# Stepwise changes to an antibody Fv against a YgiT-type zinc finger protein

The target was a YgiT-type zinc finger domain-containing protein from Campylobacterota.

Target sequence: MQISMTKCPICNGIKELSSVTFTVDLGTNLIVVRNTPAMVCSSCGEEWINDETSESLEQVVLEAKAKNRMIEVVDFVLENVA

Starting heavy and light chains, each numbered sequentially: VH: EVQLVESGGGLVQPGGSLRLSCAASGFLLIFRDIHWVRQAPGKGLEWVAAIHPIFGVTYYADSVKGRFTISADTSKNTAYLQMNSLRAEDTAVYYCSRLLSSGGFDVWGQGTLVTVSS VL: DIQMTQSPSSLSASVGDRVTITCRASQDIYIDLAWYQQKPGKAPKLLIYSADNLHSGVPSRFSGSRSGTDFTLTISSLQPEDFATYYCQQSLELPYTFGQGTKVEIK

A model of the two together, with the target as the first chain:
């Protein structure tokens, strides 16, 4: 990994691979997505997700919303990591 | 159709306040970095503020720190820029934009003009 | 803060010309550089990210390159729709900063 991809743009610390939980409140639905892969800065704690992960999160949330459940807790599914 | 739409610009006197809105459609704002970038008439682009979605942590350019507040309402899929103690040098078109993880701003709104004049 | 210096500030060119715009960072920014096109009254449009990656939907006549802290945007054969102002932007660290812009005009 290039040094620029591991550098935190906020504090110049080092980002490390980790897992995070997101809580999404859509007003009518509360969706919790566990085990989302992210880079987390070891110095300031900021969480960074790549575009593919963001798209997957959006899809997971949209699918949960379509099921019309008030509360849903799901695990992140990473469809294609090549 | 991924889209950002700014609103709330207008004419305001120095020392006044104004609140800009940035409505997102086609994606969930909570999972994206949202930034405000401004452009004074006939001038270049200047980064203003950012909100990092996960904790709602905010960052500001030194020129606006203490006067501007970026926020988001995830249930409305909308970001906001509250501008207080406005000065003539804040006169600009204000864009909101989405930042890619690669560091490029890939989606921009059409911009909203803020004019600070006595 | 990282300063981004573009050259030239403006240039005049004809349709079909090869156009080169350069951007220099005040410190090493690795590949964390993007290029934008902006037409009057419009928002900027992303052309290139990560120094040399073409953004989706951008014509292949646009390309980017890097040599150390010097970055180049090249338009291989200028088209009528390419007359615009071009900006570089670093994304290594906050505050993110833009070059002052390069205006490409009809000769």
């Amino acid at each position: 990994m290039q040094i620029s991809m591991t550098k935190c743009p906020i504090c110049n610390g080092i980002k490390e691979l980790s897992s995070v939980t997101f809580t999404v409140d859509l007003g009518t639905n509360l969706i919790v997505v566990r085990n989302t892969p992210a880079m987390v800065c070891s110095s300031c704690g900021e969480e960074w997700i790549n575009d593919e992960t963001s798209e997957s999160l959006e899809q997971v949330v949209l699918e949960a919303k379509a099921k019309n459940r008030m509360i849903e807790v799901v695990d992140f599914v990473l469809e294609n990591v090549a | 159709e991924v889209q950002l739409v700014e609103s709330g610009g207008g004419l305001v006197q120095p020392g006044g306040s104004l609140r800009l809105s940035c409505a997102a459609s086609g994606f969930l704002l909570i999972f994206r970095d949202i930034h405000w970038v401004r452009q004074a008439p006939g001038k270049g682009l200047e980064w203003v503020a950012a909100i990092h979605p996960i904790f709602g942590v905010t960052y500001y350019a030194d020129s606006v720190k203490g006067r501007f507040t970026i926020s988001a309402d995830t249930s409305k899929n909308t970001a906001y820029l509250q501008m207080n103690s406005l000065r003539a040098e804040d006169t600009a078109v204000y864009y909101c934009s989405r930042l890619l993880s690669s560091g490029g701003f890939d989606v921009w709104g059409q911009g909203t003009l803020v004019t600070v004049s006595s | 803060d990282i300063q981004m210096t573009q050259s030239p500030s403006s240039l005049s060119a004809s349709v079909g010309d090869r156009v080169t715009i350069t951007c220099r960072a005040s410190q090493d920014i690795y590949i964390d550089l993007a290029w934008y096109q902006q037409k009057p009254g419009k928002a900027p449009k992303l052309l290139i990210y990560s120094a040399d990656n073409l953004h989706s939907g951008v014509p292949s006549r646009f390309s980017g390159s890097r040599s150390g802290t010097d970055f180049t945007l090249t338009i291989s054969s200028l088209q009528p729709e390419d007359f615009a102002t071009y900006y570089c932007q670093q994304s290594l660290e906050l505050p993110y900063t833009f070059g002052q812009g390069t205006k490409v005009e009809i000769k």

All structures and binding outcomes here were computed, with no measurements behind them.

## Step 1: heavy I30L and S101D, light L92S

In the starting template, heavy I30 had no stable contact, heavy S101 touched target N50 and hydrogen-bonded to D51, and light L92 lay against target S4 and K7. The changes left predicted affinity about the same, and the template was kept.

Heavy L30 reached target V24, heavy D101 bonded to target D51's backbone, and light S92 bonded to target K7. Lost contacts with target E47 may have offset these gains.

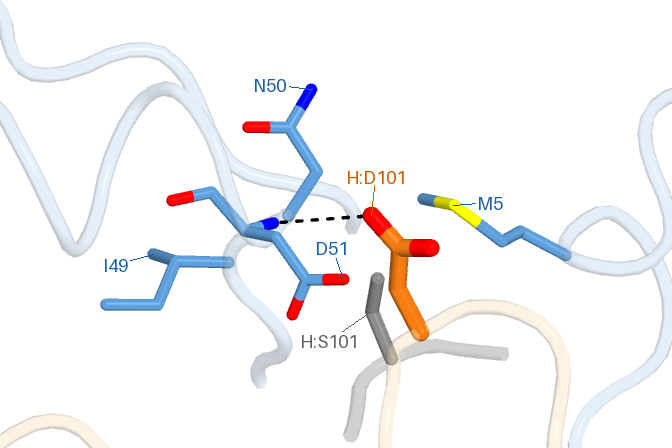
Heavy S101D near target N50 and D51, with the old side chain gray, the new one orange and target residues blue. In every panel, a dashed line is a polar contact in that particular model; the discussion ignores those that don't recur across predictions.

## Step 2: heavy F31Y, I54H and S101N

Heavy F31 nestled among target F22, V24, L57, E58 and V61. Heavy I54 touched target F22 and E47, and heavy S101 bonded to target D51. Under these changes, the modelled interface became far weaker.

The variant could not be placed reliably. Burying polar groups near target F22 may have been costly.

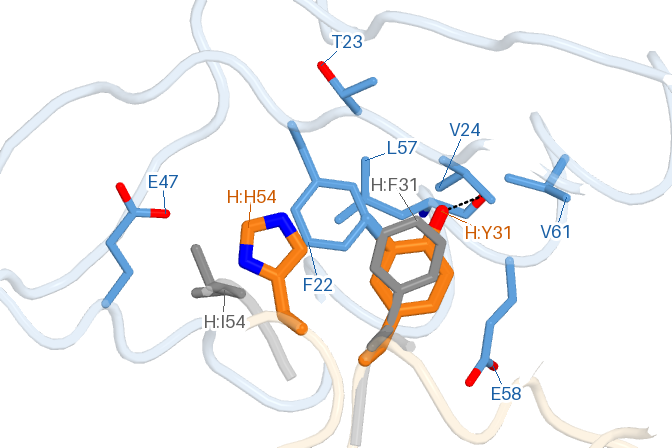
Heavy F31Y and I54H near target F22, V24, E47 and L57.

## Step 3: heavy F27M, F31L and Y59F

Heavy F27 grazed target E58, heavy F31 filled the hydrophobic patch, and heavy Y59 touched target I10 and hydrogen-bonded to E46. According to the prediction, the changes made the binder worse at holding the target.

Heavy L31 fell short of target V24 and V61, while heavy F59 lacked the hydroxyl for target E46. Either loss could explain the decline.

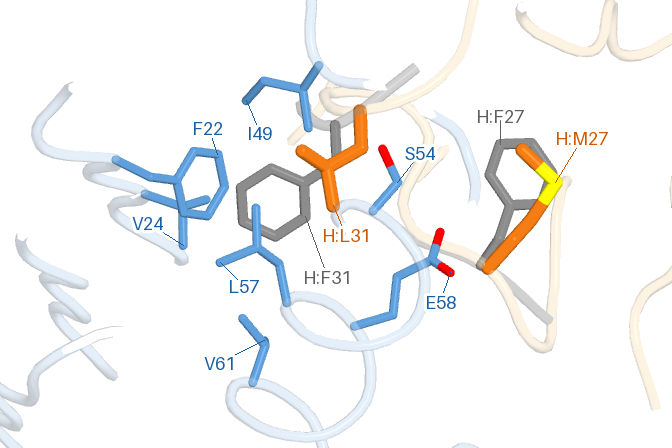
Heavy F31L and F27M near target V24, E58 and V61.

## Step 4: heavy F27Y, light I31T

Heavy F27 only brushed target E58, and light I31 rested on target Q2. The variant was a worse predicted binder than the template.

Heavy Y27 remained peripheral, light T31 had no lasting contact, and heavy R32 lost its salt bridge to target E58. Apparently the new hydroxyls offered nothing in return.

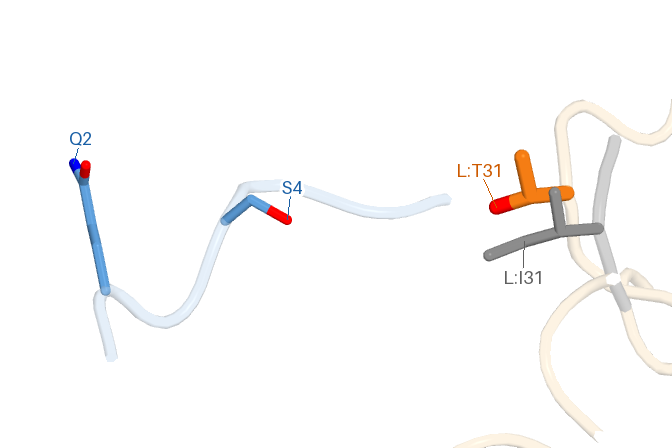
Light I31T near target Q2 and S4.

## Step 5: heavy F31Y, light L92P and E93G

Heavy F31 occupied the hydrophobic patch, light L92 touched target S4 and K7, and light E93 formed a salt bridge with that lysine. Set against the template, the variant's computed affinity came out far behind.

No dependable structure emerged. Heavy F31Y, shared with step 2, was a suspect, although proline and glycine could also have distorted light CDR3.

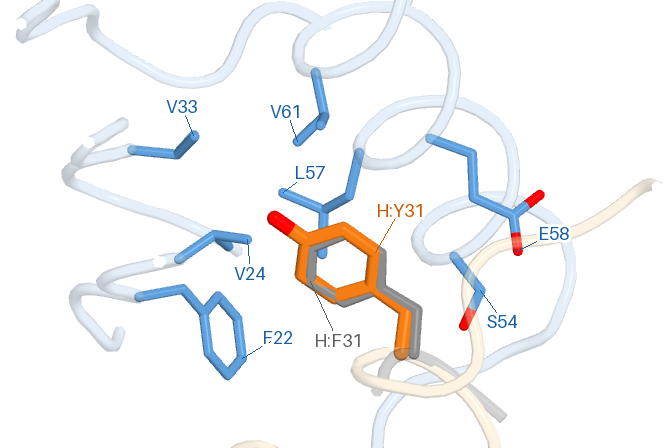
Heavy F31Y among target F22, V24, L57 and V61.

## Step 6: heavy H52Q and S101D, light E93S

Heavy H52 bonded to target E47's backbone and touched W48, heavy S101 bonded to target D51, and light E93 paired with target K7. The changes increased predicted affinity, and all three entered the template.

Heavy Q52 kept the backbone bond, and nearby heavy F55 gained target W48 and I49. Heavy D101 added a bond to target D51's backbone despite their like charges. These gains plausibly outweighed the salt bridge that light S93 gave up, though no change was tested alone.

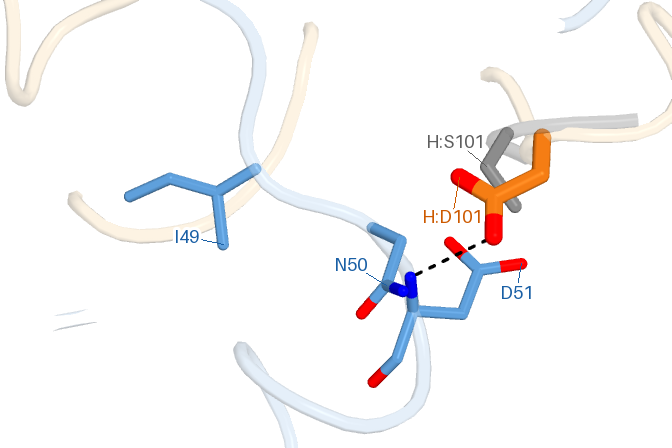
Heavy S101D beside target I49, N50 and D51.

## Step 7: light D32S, S93G and L94F

Light D32 hydrogen-bonded to target S4, light S93 touched target P9, and light L94 shared a backbone bond with that proline. The modelled interface became neither stronger nor weaker, so the template stood.

Light F94 kept its backbone bond and covered target P9 and I10, perhaps compensating for the fading contacts of light S32 and G93.

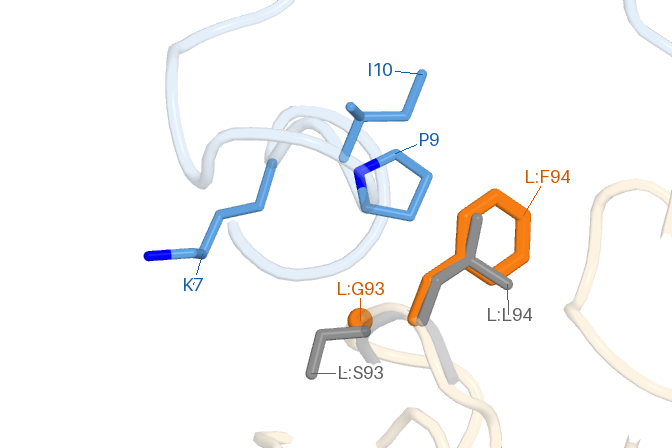
Light L94F and S93G near target K7, P9 and I10.

## Step 8: heavy I54V, light S50Y

Heavy I54 leaned on target F22, and light S50 hydrogen-bonded to target Q2. By the prediction, the binder was no better or worse at holding the target, and neither change was kept.

Heavy V54 still reached target F22, suggesting that a smaller hydrophobic residue sufficed. Light Y50 lost the hydrogen bond and merely skimmed target M5.

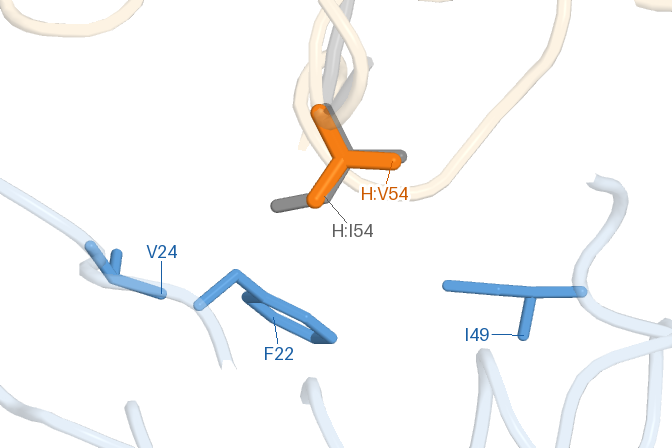
Heavy I54V near target F22, V24 and I49.

## Step 9: heavy D101E, light L92D and S93E

Heavy D101 sat against target N50 and D51, while light L92 and S93 touched target K7 and P9, respectively. The variant was predicted to be a worse binder than the template.

Both new light-chain acids formed salt bridges with target K7, but heavy E101 lost the bond to target D51's backbone. That close fit may have mattered more than extra charge pairs.

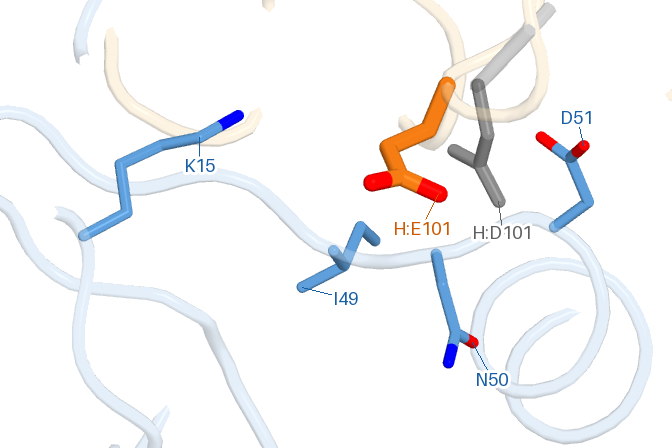
Heavy D101E near target K15, N50 and D51.

## Step 10: heavy L28A and F55Y

Heavy L28 lay on target E58 and V61, and heavy F55 covered target E47, W48 and I49. The variant's expected affinity came out far behind the template's.

Its position was too uncertain to show contacts. Alanine may have removed helix packing, or the tyrosine hydroxyl may have fitted poorly.

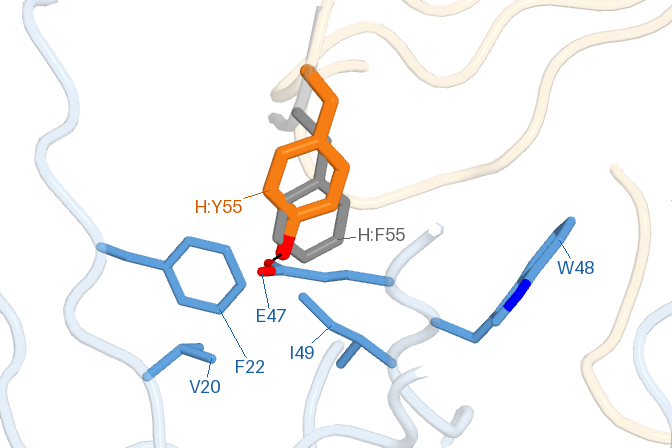
Heavy F55Y near target F22, E47, W48 and I49.

## Step 11: heavy F27M, light L92Y and L94Y

Heavy F27 grazed target E58, light L92 touched target K7, and light L94 bonded to target P9's backbone. The changes did not appreciably alter predicted affinity and were dropped.

Light Y92 added a backbone bond to target K7, and light Y94 covered target P9 and I10. Lost heavy-chain polar contacts with target D51 and E46 possibly cancelled the benefit.

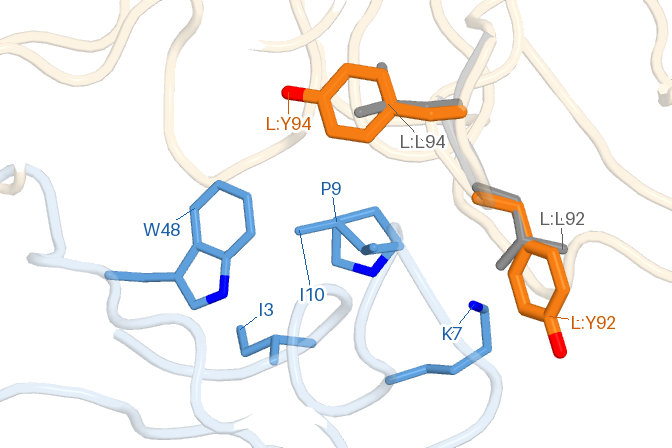
Light L92Y and L94Y near target K7, P9 and I10.

## Step 12: heavy D33E, light D32G

Heavy D33 scarcely reached target W48, and light D32 hydrogen-bonded to target S4. Under these changes, the computed interface became stronger, and both joined the template.

The longer heavy E33 settled against target W48, and light Y30 gained target K7. This packing probably outweighed the bond lost by light G32, although removing a charge facing an acidic target may also have helped.

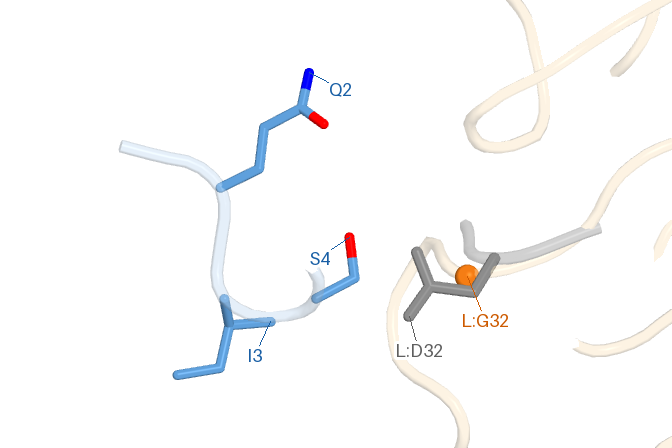
Light D32G near target Q2, I3 and S4.

## Step 13: heavy R32M, light G32D and Y96F

Heavy R32 formed salt bridges with target D51 and E58, light G32 brushed target S4, and light Y96 rested on target P9. According to the prediction, the binder became far worse at holding the target.

Heavy M32 only grazed the helix, and light D32 and F96 made no stable contact. Losing the positive charge beside the acidic helix likely contributed.

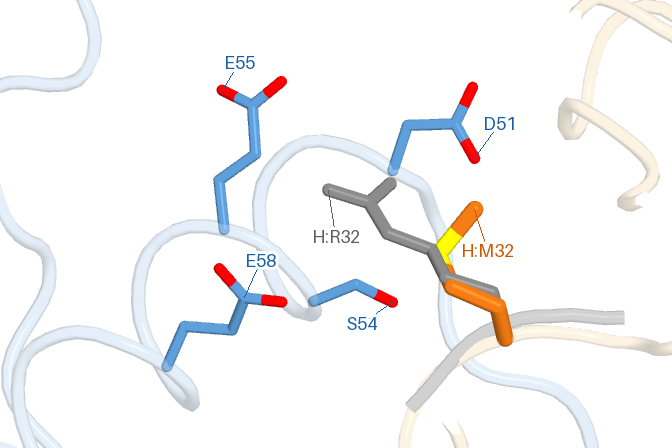
Heavy R32M near target D51, S54 and E58.

## Step 14: heavy F31T and R32D

Heavy F31 pressed against target V24, I49 and the helix, where heavy R32 paired with target D51 and E58. The variant was a far worse predicted binder than the template.

No trustworthy arrangement resulted. Threonine presumably underfilled the hydrophobic patch, while aspartate would have repelled the target's acids.

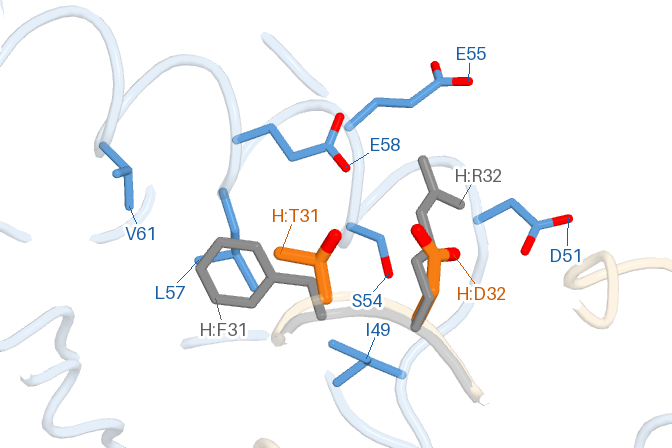
Heavy F31T and R32D, laid onto the template's pose, near target D51, L57 and E58.

## Step 15: heavy F31L, Q52F and D101S

Heavy F31 spanned the hydrophobic patch, while heavy Q52 and D101 bonded to the backbones of target E47 and D51, respectively. Set against the template, predicted affinity came out behind.

Heavy L31 lost target V24, I49 and V61, and heavy F52 traded its hydrogen bond for packing. Heavy S101 still bonded to target D51, making the other changes likelier causes.

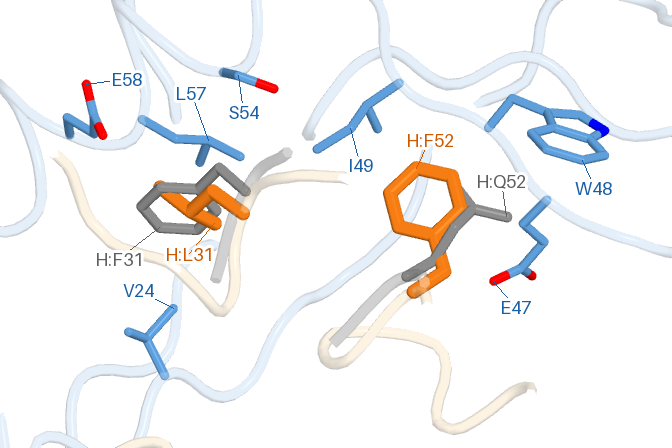
Heavy F31L and Q52F near target V24, E47, W48 and L57.

## Step 16: heavy I30V, light Y30L

Heavy I30 touched target V24, and light Y30 lay against target I3 and K7. The changes left computed affinity essentially unaltered, and the template stayed.

Both smaller residues retained those contacts, suggesting that modest nonpolar side chains were enough.

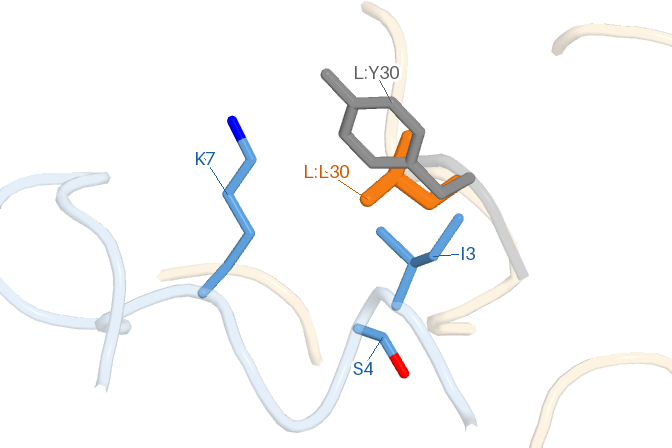
Light Y30L near target I3, S4 and K7.

## Step 17: heavy L28F, E33Y and D101S

Heavy L28 touched target E58 and V61, heavy E33 met target W48, and heavy D101 engaged target N50 and D51. Under these changes, the modelled interface became weaker.

Yet heavy F28 added target L62, heavy Y33 bonded to target I49's backbone, and heavy S101 stayed bonded to target D51. The contacts did not explain the decline.

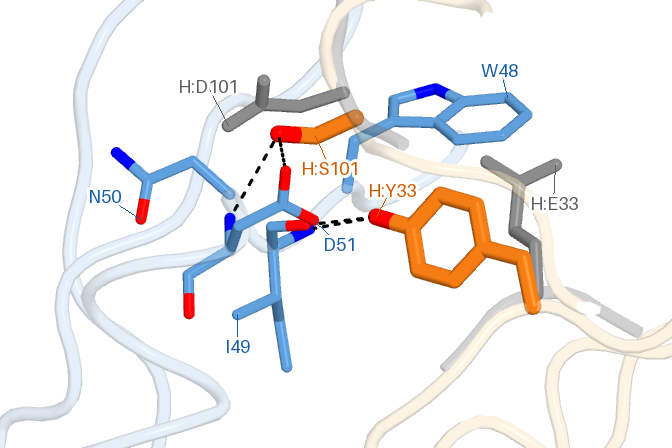
Heavy D101S and E33Y near target W48, I49 and D51.

## Step 18: heavy V57S, light G32N and S93L

Heavy V57 hardly reached target E46, light G32 skimmed target S4, and light S93 touched target P9. According to the prediction, the changes made the binder better at holding the target, and all were kept.

Heavy S57 hydrogen-bonded to target E46, light N32 did so to target S4, and light L93 spanned target P9 and N12. Each plausibly helped by filling out a marginal contact.

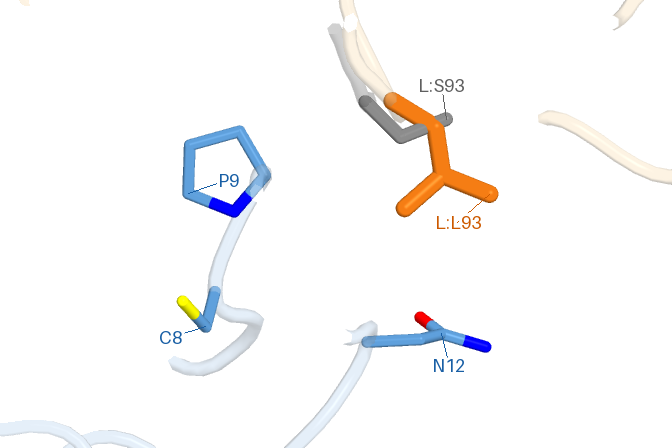
Light S93L near target C8, P9 and N12.

## What the target wanted from a binder

Step 18 gave the best design, predicted to bind far better than the start. It carried heavy D33E, H52Q, V57S and S101D, with light D32N and E93L.

Final sequences: VH: EVQLVESGGGLVQPGGSLRLSCAASGFLLIFREIHWVRQAPGKGLEWVAAIQPIFGSTYYADSVKGRFTISADTSKNTAYLQMNSLRAEDTAVYYCSRLLDSGGFDVWGQGTLVTVSS VL: DIQMTQSPSSLSASVGDRVTITCRASQDIYINLAWYQQKPGKAPKLLIYSADNLHSGVPSRFSGSRSGTDFTLTISSLQPEDFATYYCQQSLLLPYTFGQGTKVEIK

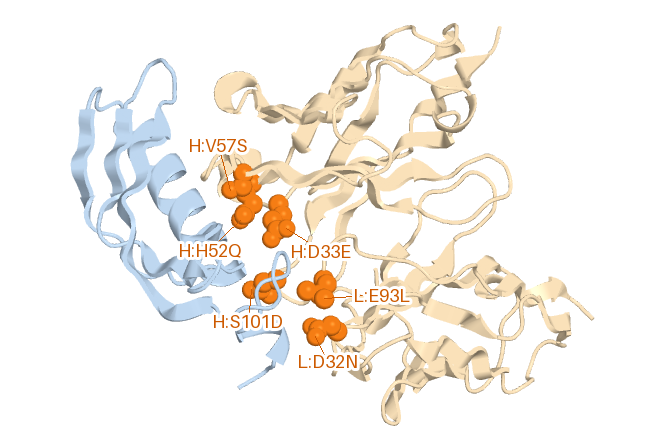
The final complex, with the target pale blue, the binder pale orange and side chains that differ from the start as orange spheres.

Along the target's helix, the predictions favored hydrophobic heavy L28, aromatic heavy F31, and positively charged heavy R32 beside target D51. Across the target's strands, they favored nonpolar heavy I54 or V54 and F55, heavy E33 against target W48, and hydrogen-bonding heavy Q52, S57 and Y59 near target E46 and E47.

The favored designs also placed the short heavy D101 against target D51's backbone. In the best, neutral polar light N32 met target S4, while light L93, Y96 and the backbone of L94 held target P9.

The predictions disfavored variants that shrank heavy L28 or F31, added hydroxyls to heavy F31 or F55, removed heavy R32's positive charge, or lengthened heavy D101. Salt bridges to target K7 appeared dispensable. Because changes always came in groups, each of these preferences remained an inference.